Biochemist: The target is an Actinomycetes protein from the group of sortase and related acyltransferases.

Target sequence: MYVHPDARGRGIARALLEALIDSTEAAGIWTIQSGVFPENTASLALHRGLGFREIGLRERIGRHRGTWRDVVLIERRSRTVGRDA

Starting minibinder: DLYFMIILSSDDPEANARELELFLDRAEEILKDYSPETQRSFRSQKKRMEKKIREALKNRTPVTSIVFELD

A model of the two together, with the target as the first chain:
Amino acid sequence: MYVHPDARGRGIARALLEALIDSTEAAGIWTIQSGVFPENTASLALHRGLGFREIGLRERIGRHRGTWRDVVLIERRSRTVGRDA
Amino acid sequence: DLYFMIILSSDDPEANARELELFLDRAEEILKDYSPETQRSFRSQKKRMEKKIREALKNRTPVTSIVFELD
Repeated sequence: MYVHPDARGRGIARALLEALIDSTEAAGIWTIQSGVFPENTASLALHRGLGFREIGLRERIGRHRGTWRDVVLIERRSRTVGRDA
Repeated sequence: DLYFMIILSSDDPEANARELELFLDRAEEILKDYSPETQRSFRSQKKRMEKKIREALKNRTPVTSIVFELD
């Protein structure tokens, strides 16, 4: 049986994000923002499945290994923390 | 393979910093099954990010971010 490298990386990303969501909720942190390269559709799907919504594309926001990169800003707002008003 | 940019929002910069450090610690633990080269690379990046987190706390910024990548 093969473990595809992308599947292995996605499992790690999922575990890290799930733990972060749980821990930040407990700590009173109401928003998590993340950046995803737009061509990384698997990561975008993973984030959406965990309750993130895409905010927008940040064009050429950073230089990564000598190349200007766009980054999709994606955000999860807690539905339980920080809602007192 | 793995790229992470994380920004946390709250009115407690110490909580933001703690959560980012916990994220880095958990990532380090998960990577224990990776090559020694990958582990050394991550540890180096983790040190840099921890310094940036401490600097953000000194400046009392409400949002703390980390960025790292594993190939």

Structural biologist: The structures and binding effects are all model predictions, so experiments might disagree.

Biochemist: What does Lys52Arg do in the binder's second helix, where lysine makes no lasting target contact?

Structural biologist: It is predicted to be tolerated. Arginine also stays clear of the target, probably explaining the lack of change. The parent sequence stays, as it does unless a variant improves on it.

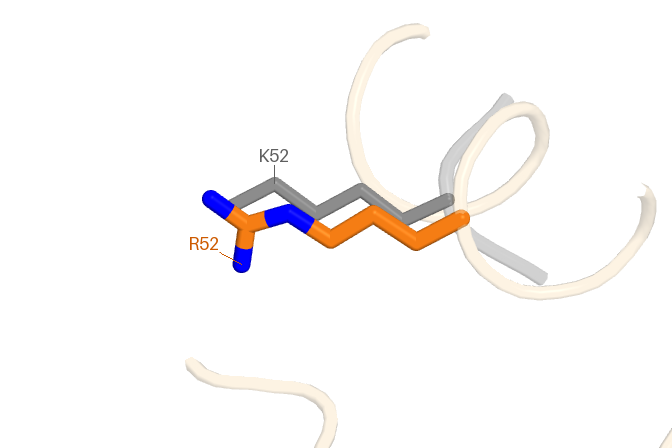
Lys52Arg, with the old side chain gray and the new one orange; target residues, blue in other close-ups, are too distant to appear. Here and below, any dashes link polar atoms that lie close in one sampled model; the text goes by what most predictions agree on, which may be fewer bonds.

Biochemist: And Leu8Thr? This first-strand leucine rests against target Thr24, Ile29 and Ile32.

Structural biologist: That is predicted to be severely damaging, and no reliable binding pose emerges. Threonine is probably too short and polar for this largely hydrophobic patch.

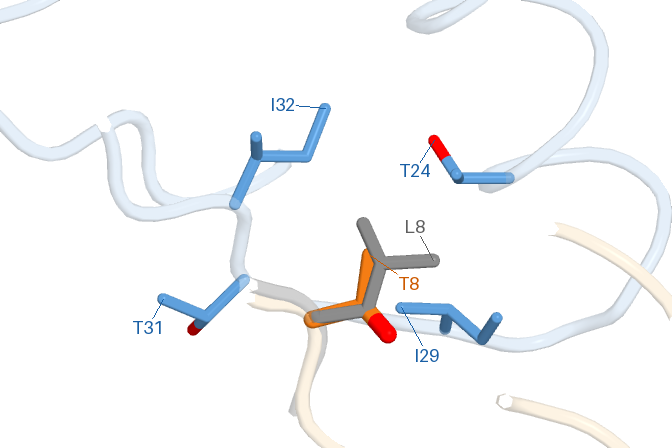
Leu8Thr with target Thr24, Ile29, Thr31 and Ile32.

Biochemist: On the same strand, Ile6 touches target Leu20. What about Ile6Lys?

Structural biologist: The predicted effect is damaging. Lysine still meets Leu20 and hydrogen-bonds to target Ser34, but binder Met5 loses its backbone bond to that serine. Burying a charge beside leucine may cost more than the new bond returns.

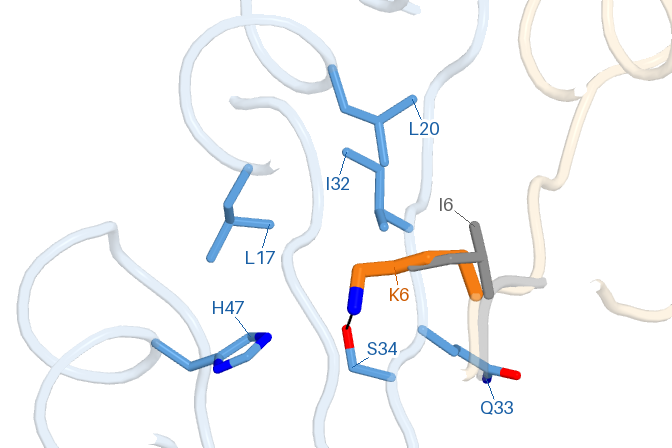
Ile6Lys among target residues including Leu17, Leu20 and Ser34.

Biochemist: How does Ile7Arg fare? Ile7 lies against target Gln33, and their backbones hydrogen-bond.

Structural biologist: It is predicted to be tolerated. The packing goes but the backbone bond survives, suggesting that strand pairing matters more here than the side chain.

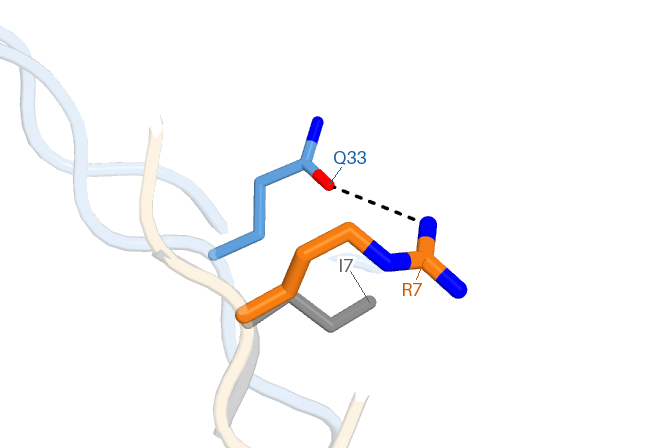
Ile7Arg beside target Gln33.

Biochemist: What about Leu8Asn, back at the leucine touching target Thr24, Ile29 and Ile32?

Structural biologist: Severely damaging, by prediction, with no dependable placement of the binder. Asparagine is nearer leucine's size than threonine is, so together these variants suggest a need for hydrophobic bulk.

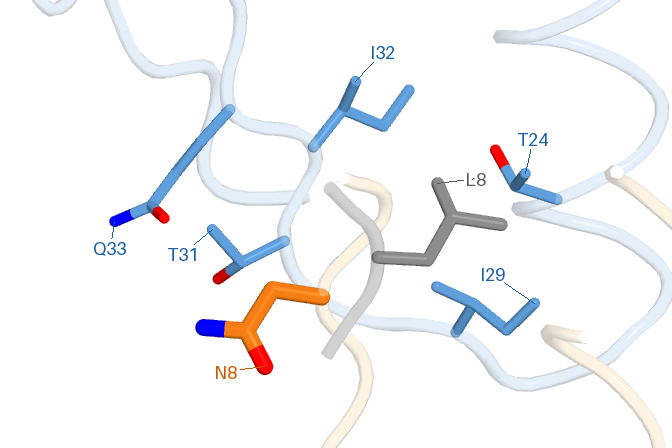
Leu8Asn laid onto the parent sequence's pose, near target Thr24, Ile29 and Ile32.

Biochemist: Tyr34, in a binder loop, leans on target Ile12. What happens with Tyr34Gln?

Structural biologist: The edit is predicted to be tolerated. Glutamine only grazes Ile12, so the ring's contact seems dispensable.

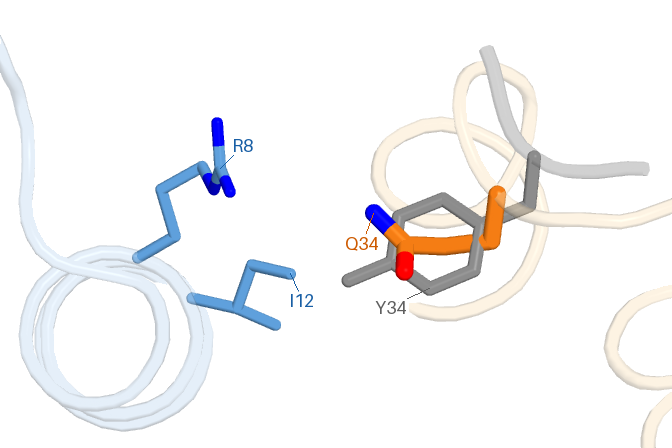
Tyr34Gln with target Arg8 and Ile12.

Biochemist: And Ala27Gly, where the binder's first helix meets target Leu16?

Structural biologist: It is predicted to be damaging. Glycine hardly reaches Leu16. Losing the methyl group probably loosens the fit, and glycine may also destabilize the helix.

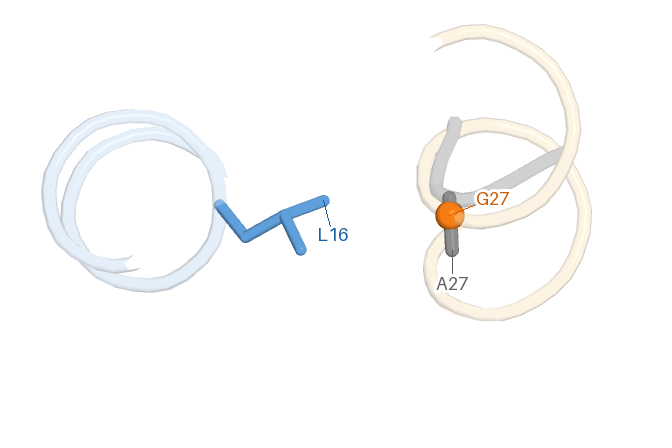
Ala27Gly opposite target Leu16.

Biochemist: In that helix, Ala15 brushes target Ala27 and Ile29, while Phe23 covers target Leu16 and Leu20. What does Ala15Val/Phe23Leu do?

Structural biologist: The pair is predicted to be severely damaging. Val15 settles against Ile29, and Leu23 retains both leucine partners, so the contacts don't explain it. Lost aromatic bulk or valine's poor fit in helices could matter, but neither edit is isolated.

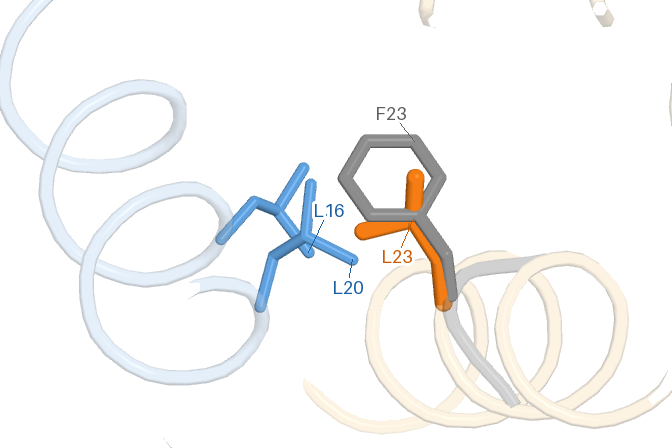
Phe23Leu with target Leu16 and Leu20.

Biochemist: What about Tyr3Arg/Ser9Ile in the first strand? Tyr3 touches target Phe37; Ser9 contacts target Trp30 and Thr31 and pairs with their backbones.

Structural biologist: This variant is predicted to be advantageous and becomes the parent sequence. Arg3 keeps Phe37 and adds packing and a hydrogen bond with target His64. Ile9 keeps serine's contacts and reaches target Gln33. Isoleucine's preference for strands may help, though either edit could be responsible.

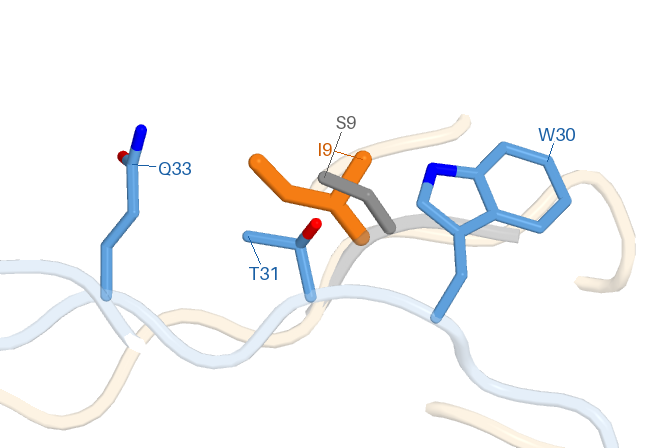
Ser9Ile with target Trp30, Thr31 and Gln33.

Biochemist: In the following loop, Asp11 sits against target Trp30. How does Asp11Ile fare?

Structural biologist: The prediction is that it is severely damaging. Isoleucine still touches Trp30, but binder Ile9 loses its backbone bond to that residue. Aspartate may support a loop shape that keeps the strand's end paired.

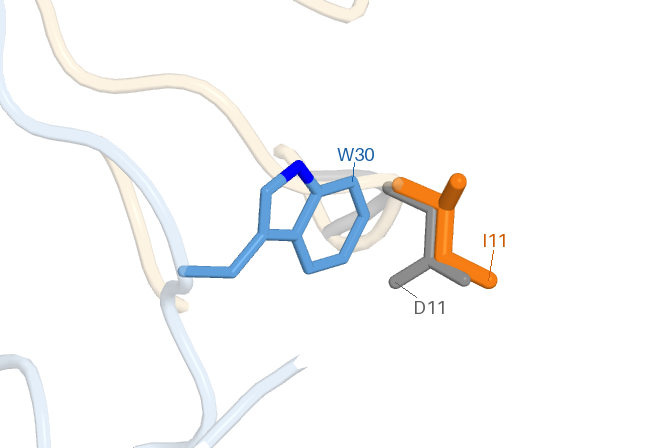
Asp11Ile beside target Trp30.

Biochemist: And Ile30Asn, at a first-helix residue contacting target Ile12 and Leu16?

Structural biologist: That is predicted to be tolerated. Asparagine keeps only Ile12, while binder Phe4 picks up Leu16, perhaps compensating.

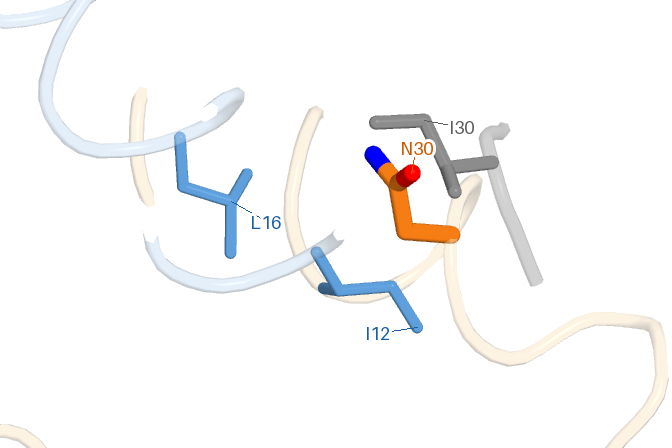
Ile30Asn with target Ile12 and Leu16.

Biochemist: Along that helix, Leu22 skims target Ser23 and Arg26 rests on target Ala19. What of Leu22Tyr/Arg26Gln?

Structural biologist: Together they are predicted to be damaging. Tyrosine sits more firmly on Ser23, but glutamine makes only glancing contact with target Leu16 and Ala19. Losing arginine's long side chain may be the cost, though tyrosine could also contribute.

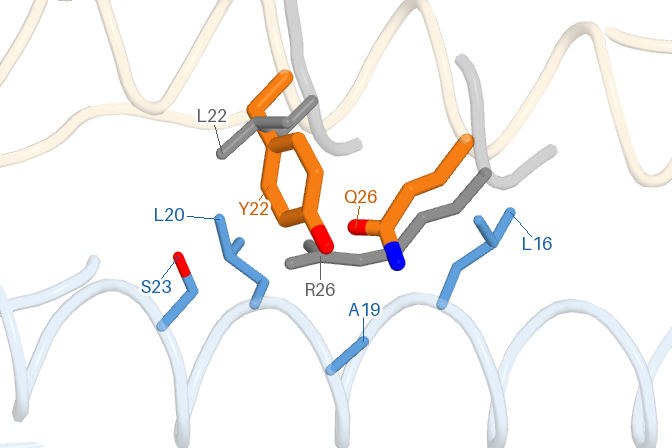
Leu22Tyr/Arg26Gln with target Leu16, Ala19, Leu20 and Ser23.

Biochemist: What about Asp1Gln/Ala15Leu? The binder's terminal Asp1 makes a backbone hydrogen bond to target Asn40 and lies near the like-charged target Asp6. Ala15 brushes target Ala27 and Ile29.

Structural biologist: The combination is predicted to be tolerated, without gain. Leu15 engages both neighbors more fully, while Gln1 loses the bond and just grazes target Arg65. Gains and losses may cancel.

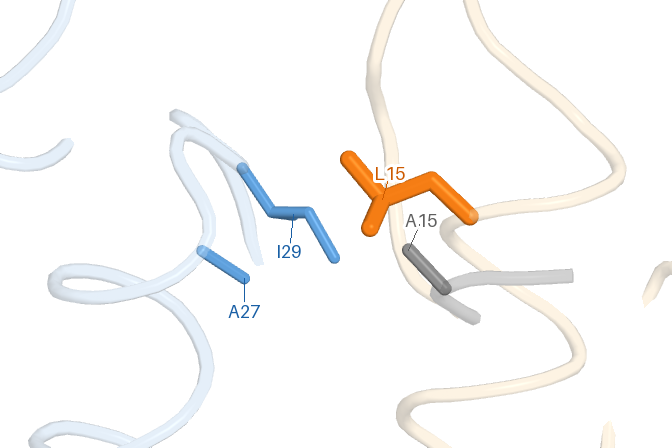
Ala15Leu with target Ala27 and Ile29.

Biochemist: In the first strand, Met5 lies over target Gly35 and bonds through its backbone to target Ser34 and Gly35. What does Met5Asp do?

Structural biologist: It is predicted to be advantageous and joins the parent sequence. Aspartate preserves those contacts. Nearby, binder Leu2 gains target Ile12, binder Phe4 gains target Leu16, and binder Arg3 trades its hydrogen bond with target His64 for one to Gly35's backbone. Contacts with target Asn40 and Ser43 go. The strand may seat better, though aspartate's own contacts don't show why.

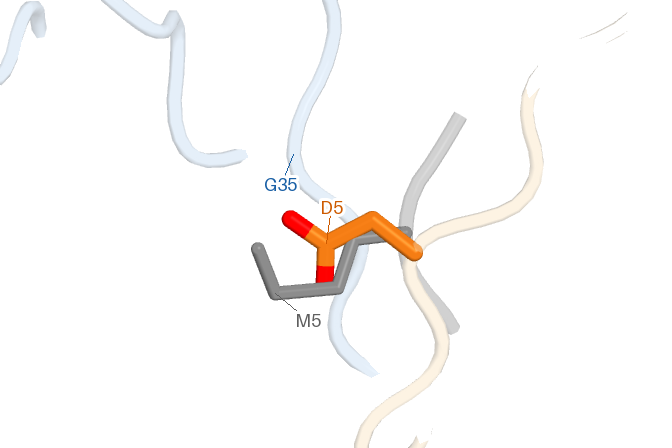
Met5Asp beside target Gly35.

Biochemist: And Ile7Thr, at the strand residue paired with target Gln33?

Structural biologist: Tolerated, according to the prediction. Threonine keeps both the packing and the backbone bond. As with arginine, the backbone seems to be what counts.

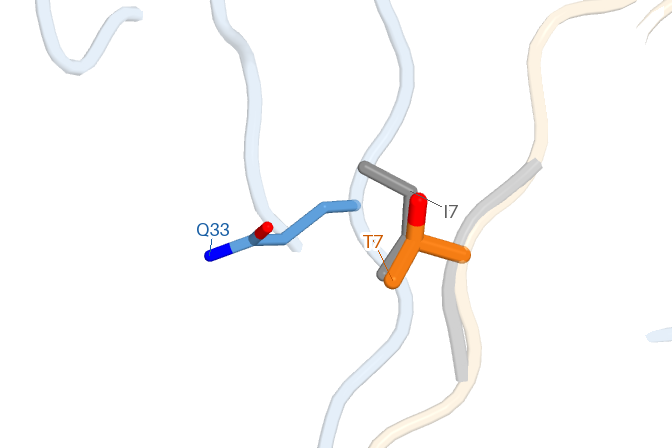
Ile7Thr beside target Gln33.

Biochemist: Early in that strand, Leu2 touches target Gly9 and Ile12, and Phe4 touches target Ala13 and Leu16. How does Leu2Val/Phe4Met fare?

Structural biologist: It is predicted to be damaging. Neither replacement holds a stable target contact, and binder Asp5 loses its backbone pairing with target Gly35, though another hydrogen bond forms there. The larger side chains probably anchor this end, but their shares can't be separated.

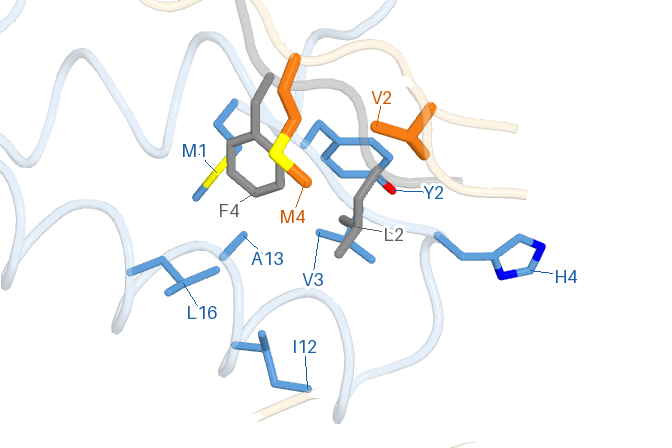
Leu2Val/Phe4Met among target residues including Ile12, Ala13 and Leu16.

Biochemist: What about Glu19Phe/Leu20Phe in the first helix? Glu19 hydrogen-bonds to target Ser23 and also touches target Thr24, Ala27 and Ile29. Binder Leu20 has no regular target partner.

Structural biologist: This pair is predicted to be damaging. Phe19 gains target Leu20 but loses Ala27 and the hydrogen bond, Phe20 stays off the target, and the binder shifts position. The lost bond may have helped locate the helix, or Phe20 may disturb the binder's fold.

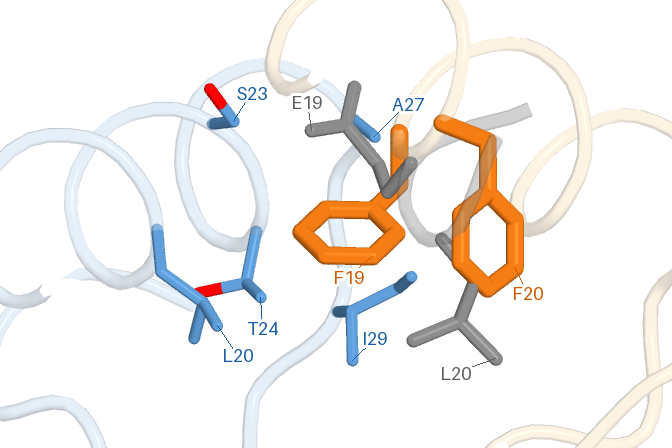
Glu19Phe/Leu20Phe with target Leu20, Ser23, Thr24, Ala27 and Ile29.

Biochemist: And Ile7Thr/Ala15Lys? Ile7 pairs with target Gln33, and Ala15 now rests on target Ile29.

Structural biologist: The variant is predicted to be tolerated. Thr7 preserves the Gln33 contacts, while Lys15 touches target Ala27 and Ile29 and hydrogen-bonds to Ala27's backbone. That bond brings no evident gain, perhaps because water competes for it.

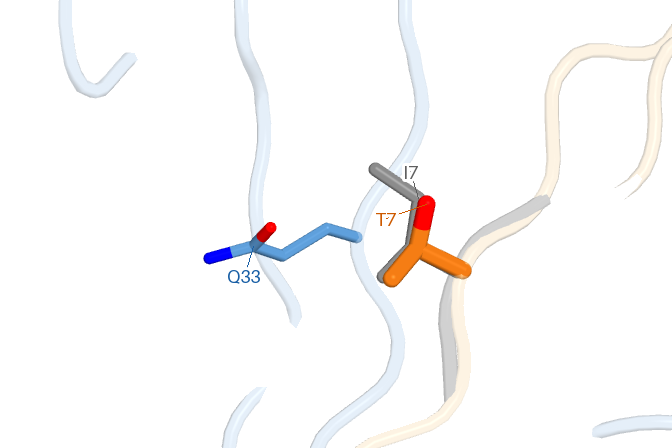
Ile7Thr, from the paired variant, beside target Gln33.

Biochemist: Which sequence comes out best overall?

Structural biologist: The one carrying Tyr3Arg/Met5Asp/Ser9Ile, which is predicted to improve on the start and has a confidently modelled interface.

Final sequence: DLRFDIILISDDPEANARELELFLDRAEEILKDYSPETQRSFRSQKKRMEKKIREALKNRTPVTSIVFELD

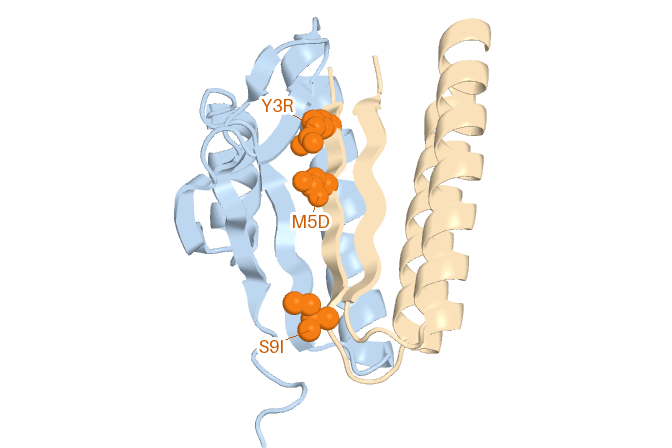
The final complex, with the target pale blue, the binder pale orange and side chains that differ from the start as orange spheres.

Biochemist: So what does this target want from a binder?

Structural biologist: The predictions favor a strand paired with the target's backbone from Trp30 to Gly35, with hydrophobic side chains facing the target's helix: binder Leu8, Ile6, and Leu2 with Phe4. They also favor Asp5, Arg3 together with Ile9, and Asp11 in the loop. In the binder's helix, they favor Ala27 against target Leu16. Paired edits suggest, less surely, keeping hydrogen-bonding Glu19, aromatic Phe23 and long Arg26.

Binder positions 7, 30, 34 and 52 accept the replacements tried. The predictions argue against small polar residues at 8, lysine at 6, isoleucine at 11, glycine at 27, and shrinking 2 and 4 together.